The target is a bacterial DUF4065 domain-containing protein.

Target sequence: MFTFNIDKLIHSVIFFVNQTAPDRLGKVKLMKLLYYSDFWHMRDYGRPIIGDTYCKLENGPVPFFTLNLISEAETCVNDQPDEEDLADTNTYVQKLKEAIGISLENYYGKKKLKFNPRIEFDSKIFSKSDLTIMKKVADEFYHDNGKEISEKTHKERGWELSELFGSIDYRYALDPDSIDYFNYWEKTLESFRTLLISSKTKESFA

Starting nanobody, numbered sequentially along the chain: QVQLVESGGGLVQVGGSLRLSCVVSGSDFFMYTVGWYRQAPGKRREMVADILPSGRAKYAGSVKGRFTISRDNAKKTSYLQMNNVKPEDTGVYYCRLREDELYWGQGTQVTVSS

The structures and binding outcomes here all come from prediction, not measurement.

The first candidate, bearing p.Ser54Leu in CDR2 and p.Leu102Met in CDR3, is predicted to stick to the target less well than the starting design. Leu54 reaches target Phe64 but loses the backbone hydrogen bond that serine made to target Asn68. Met102 stays against target Leu104 and lets go of Lys111. Either loss could matter, and neither substitution is kept.

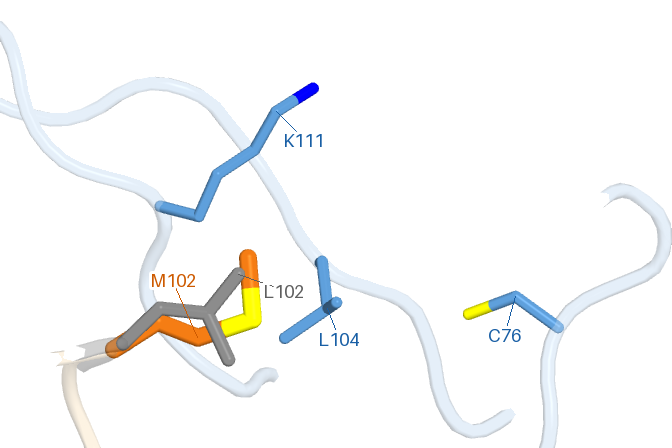
The p.Leu102Met site near target Leu104 and Lys111, with the old side chain gray, the new one orange and target residues blue. Here and below, any dashes link polar atoms that lie close in one sampled model; the text counts only contacts that most of the models share.

If we introduce p.Leu52Met and p.Lys58Leu in CDR2, we see steady predicted binding. Met52 lies against target Ser71 and Glu72, as leucine did. Leu58 trades a salt bridge with target Asp85 for nonpolar contact with Thr75, Pro81 and Asp85, apparently an even exchange. The starting design stays.

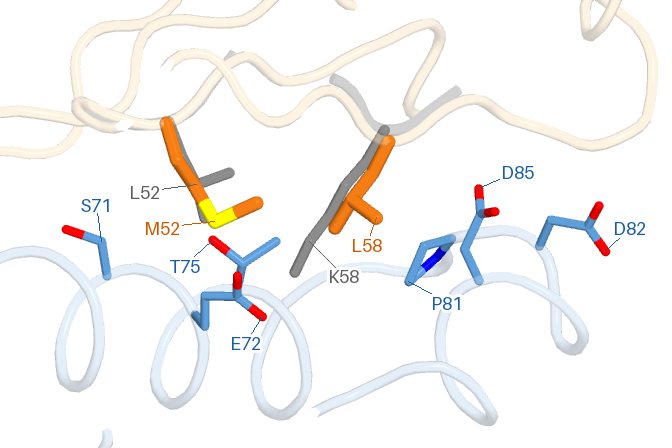
The p.Leu52Met and p.Lys58Leu sites with target Ser71, Glu72, Thr75, Pro81 and Asp85.

Next come p.Pro53Arg and p.Lys58Ser, both in CDR2: a predicted regression from the best design so far. Arg53 hydrogen-bonds to target Asn68 but leaves Ser71, while Ser58 is too short to keep the salt bridge with target Asp85. The binder shifts and its Ser54 loses the bond to Asn68, so arginine may be too bulky beside this helix. Both are dropped.

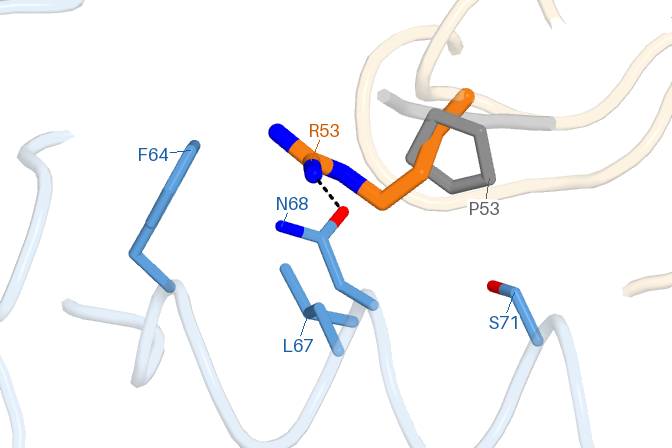
The p.Pro53Arg site with target Phe64, Leu67, Asn68 and Ser71.

Pairing p.Tyr32Asn in CDR1 with p.Arg98Lys in CDR3 stabilizes the modelled complex. Where tyrosine leaned on target Lys27, Asn32 forms a hydrogen bond. Lys98 gives up salt bridges with target Glu74 and Asp79, instead bonding to the backbone of Glu74 and, through its own backbone, to Lys27. The binder settles into a new position, perhaps helped by the closer polar fit around Lys27. This becomes the best design so far.

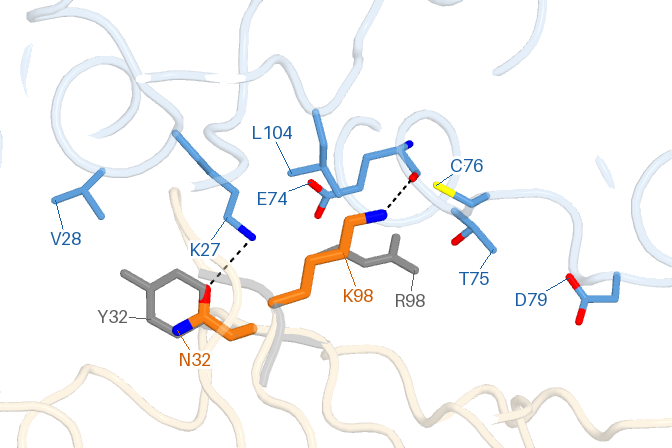
The p.Arg98Lys and p.Tyr32Asn sites with target Lys27, Val28, Glu74 and Asp79.

The binder bearing p.Met31Lys in CDR1 and p.Asp100Asn in CDR3 is expected to hold the target far more weakly than the best design so far. Lys31 loses methionine's contact with target Lys27 and Val28 and brings a charge among the greasy Leu57, Val62 and Leu67. Asn100 keeps aspartate's hydrogen bonds but lacks its negative charge. Both changes plausibly sit badly near the positive Lys27, and neither is kept.

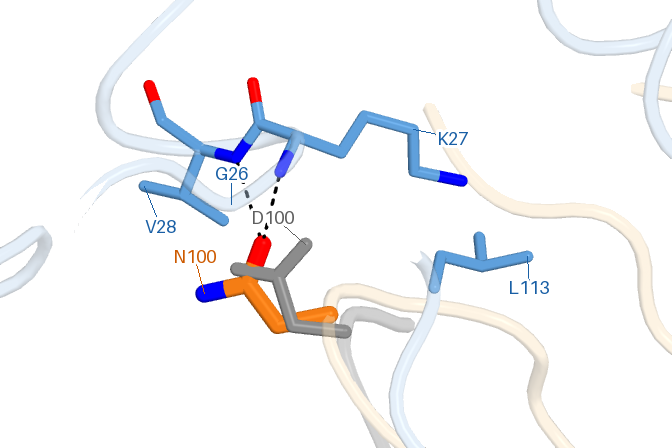
The p.Asp100Asn site with target Gly26, Lys27, Val28 and Leu113.

With p.Phe30Lys in CDR1 and p.Asp100Ser, predicted binding is much looser. Lys30 touches target Leu57 and Phe165, as phenylalanine did, but offers a charge to hydrophobic partners. Ser100 still bonds to the backbone of target Lys27, Val28 and Leu113, yet no longer nestles against Gly26, Lys27 and Val28. Those hydrogen bonds alone seem insufficient, and the pair is discarded.

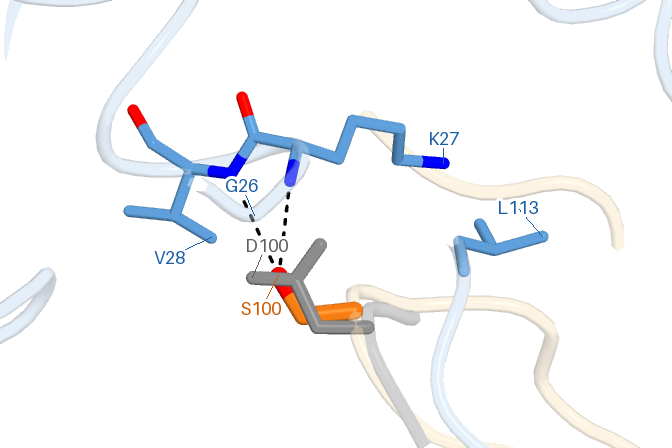
The p.Asp100Ser site with target Gly26, Lys27, Val28 and Leu113.

At the same positions, p.Phe30Tyr and p.Asp100Ile give a large predicted regression. Tyr30 keeps the old contacts and adds a hydrogen bond to target Glu58. Ile100, whose side chain cannot hydrogen-bond, loses all of aspartate's interactions and only grazes target Lys110 and Lys111. Losing this anchor is the likelier cause, though binder Asp28 also detaches from target Leu57 and Asn59. Neither substitution stays.

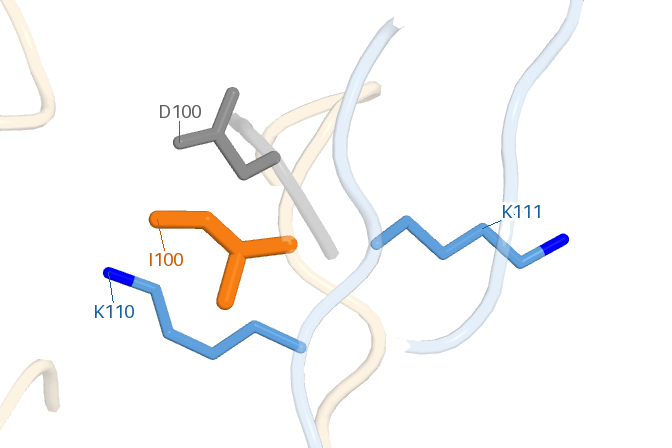
The p.Asp100Ile site near target Lys110 and Lys111, with the old binder overlaid on the new pose.

Combining p.Phe30Met with p.Pro53Thr is predicted to stabilize the complex. Met30 keeps target Leu57 and gives up Phe165. Thr53 preserves proline's contact with target Leu67 and Ser71 while adding hydrogen bonds to Asn68 and Ser71. Threonine has a hydroxyl and a backbone NH, both missing in proline, which may suit this partly polar helix face. Both substitutions carry forward.

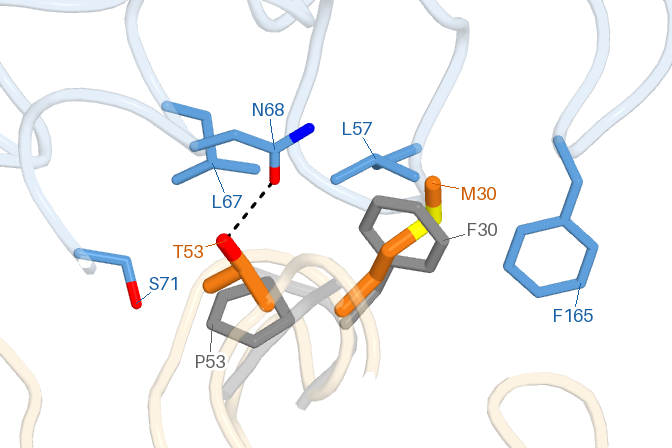
The p.Pro53Thr and p.Phe30Met sites with target Leu57, Leu67, Asn68, Ser71 and Phe165.

The candidate bearing p.Met30Ala and, in CDR3, p.Arg96Leu sticks better than the best design so far in the prediction. Alanine still reaches target Leu57, and binder Asn73 in the framework now meets target Phe165, possibly using the freed space. Neither Arg96 nor Leu96 has a lasting target contact, so the contacts say little about that substitution's share. Both are kept.

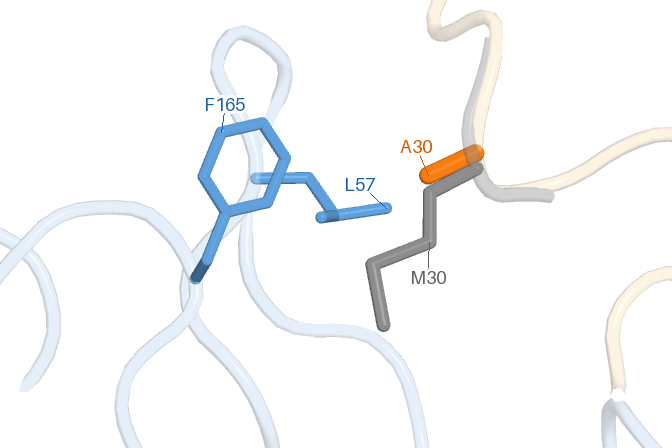
The p.Met30Ala site with target Leu57 and Phe165.

If we introduce p.Ser54Thr and, in CDR3, p.Glu101Asp, computed binding loosens. Thr54 still touches target Asn68 but loses the backbone hydrogen bond, as leucine did. The shorter Asp101 moves its salt bridge from target Lys110 to Lys112 and no longer rests along Lys112. Even conservative changes seem able to disturb the fit, and these are dropped.

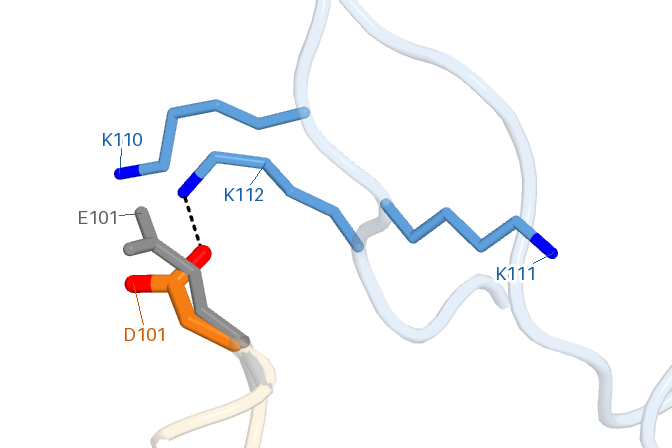
The p.Glu101Asp site with target Lys110, Lys111 and Lys112.

For p.Met31Ala with p.Glu101Trp, the prediction is essentially no change. Ala31 retains only target Leu67 from methionine's broad hydrophobic patch. Trp101 gives up the salt bridge but spreads across target Tyr107, Lys110, Lys111 and Lys112, whose long side chains can cushion an aromatic ring. A gain there may offset a loss at position 31. The best design so far stands.

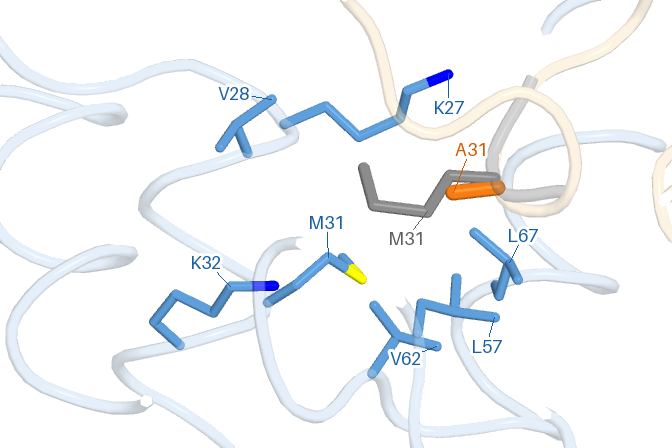
The p.Met31Ala site with target Lys27, Val28, Met31, Leu57, Val62 and Leu67.

Making p.Met31Arg together with p.Asp50Tyr in CDR2 greatly destabilizes the predicted complex. The binder can no longer be placed reliably, so there are no new contacts to interpret. Asp50 only brushed target Cys76, whereas binder Met31 filled a hydrophobic patch flanked by target lysines. Arginine may be unwelcome there, although the bulky tyrosine could also contribute. Both are set aside.

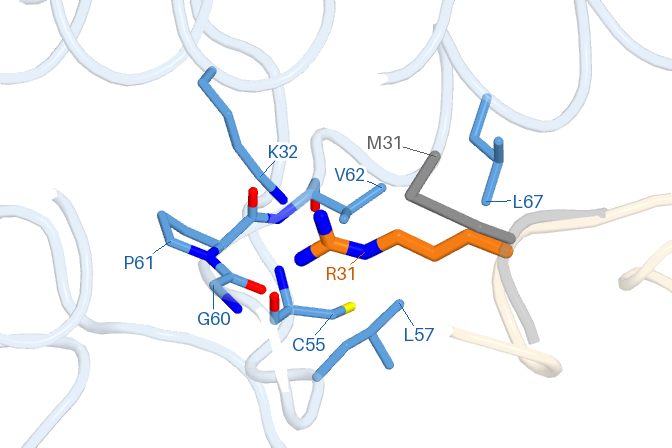
The p.Met31Arg variant overlaid on the earlier pose, with target Lys32, Leu57, Val62 and Leu67.

The binder bearing p.Lys58Leu and p.Leu102Met is predicted to stick about as well as the best design so far. Lys58 has no stable partner by this stage, and leucine again finds target Thr75, Pro81 and Asp85. Met102 touches target Leu104, just as leucine did. The added contact brings no clear benefit, so neither is adopted.

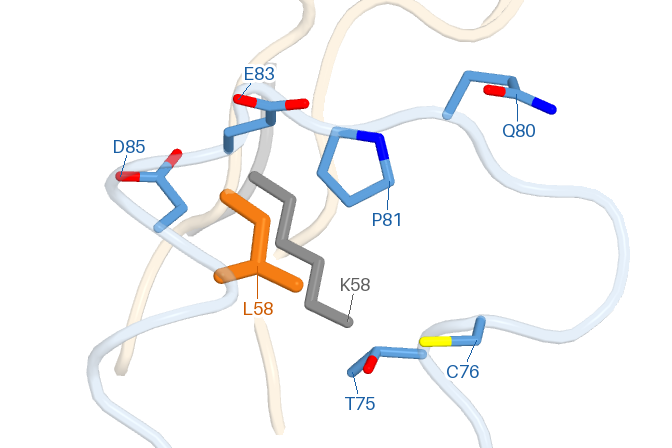
The p.Lys58Leu site with target Thr75, Pro81 and Asp85.

Introduce p.Asp28Ser in CDR1 and p.Tyr59Phe in CDR2, and modelled binding holds steady. Ser28 still touches target Asn59 but loses Leu57 and the hydrogen bonds to that loop's backbone. It also removes a negative charge close to target Glu58, which may compensate. Binder position 59 makes no lasting contact with either side chain. The pair is not carried forward.

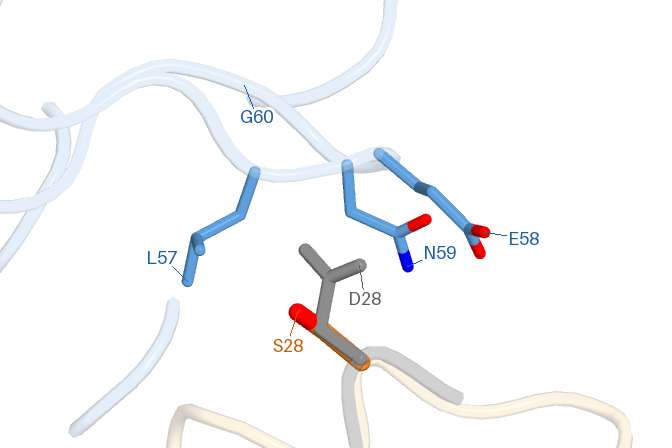
The p.Asp28Ser site with target Leu57, Glu58 and Asn59.

The pair p.Ala30Gly and p.Asp100Asn is a predicted step back. Without alanine's methyl group, Gly30 only skims target Leu57, and binder Asn73 leaves target Phe165. Asn100 again preserves the hydrogen bonds while losing both the charge and the close contact with target Lys27. Either change could be responsible, and neither is kept.

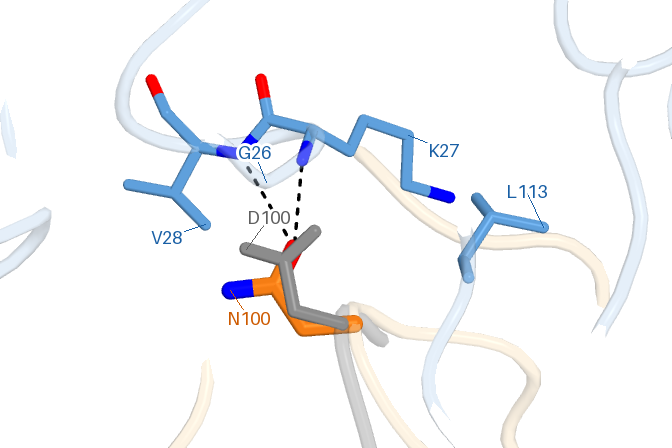
The p.Asp100Asn site beside target Gly26, Lys27, Val28 and Leu113.

Together, p.Thr53Ser and p.Ser54Lys destabilize the computed complex. Ser53 still hydrogen-bonds to target Asn68 and Ser71 but fits less snugly against Ser71. Lys54 reaches target Phe64 and, like the other replacements for this serine, forfeits the backbone bond to Asn68. Binder Met31 also slips from target Lys27 and Met31, suggesting that the disturbance spreads. Both are dropped.

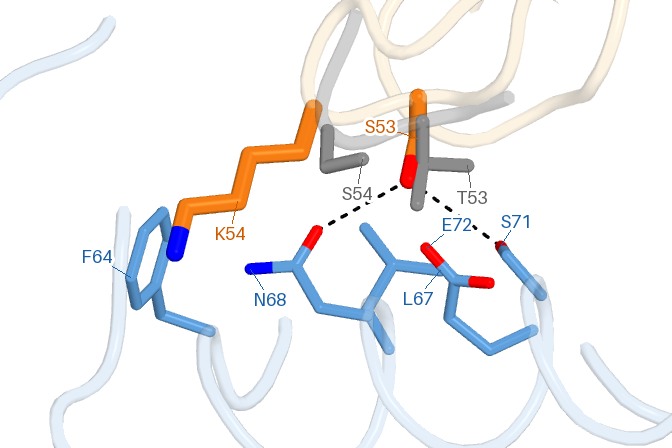
The p.Thr53Ser and p.Ser54Lys sites with target Phe64, Leu67, Asn68 and Ser71.

The best design overall carries p.Phe30Ala, p.Tyr32Asn, p.Pro53Thr, p.Arg96Leu and p.Arg98Lys. It is predicted to bind far better than the start, with a confidently modelled interface.

Final sequence: QVQLVESGGGLVQVGGSLRLSCVVSGSDFAMNTVGWYRQAPGKRREMVADILTSGRAKYAGSVKGRFTISRDNAKKTSYLQMNNVKPEDTGVYYCLLKEDELYWGQGTQVTVSS

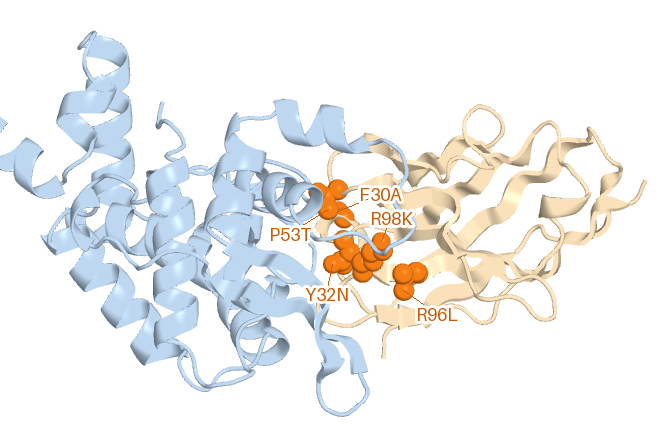
The final complex, with the target pale blue, the binder pale orange and side chains that differ from the start as orange spheres.

Because the substitutions came in pairs, individual preferences remain inferences. The predictions favor a binder that surrounds target Lys27, using Asn32, the backbones of Met31 and Lys98, and Asp100. That aspartate also bonds to the backbone of target Val28 and Leu113, and every candidate replacing it fares worse. Binder Met31 suits the patch around target Val28, Leu57, Val62 and Leu67. Alanine is tolerated there alongside Trp101, but lysine and arginine both come with large predicted losses.

Against the target helix bearing Asn68 and Ser71, the predictions favor small hydroxyl-bearing side chains: Thr53, and Ser54 with its backbone hydrogen bond. At binder position 30, a small nonpolar side chain is enough to meet target Leu57, and Glu101 complements target Lys110 and Lys112. Binder positions 28, 52, 58, 59 and 102 look more forgiving, and the starting salt bridges to target Asp79 appear dispensable. The things to avoid are positive charge at binder positions 30 and 31, larger side chains than Thr53 and Ser54, and the loss of Asp100.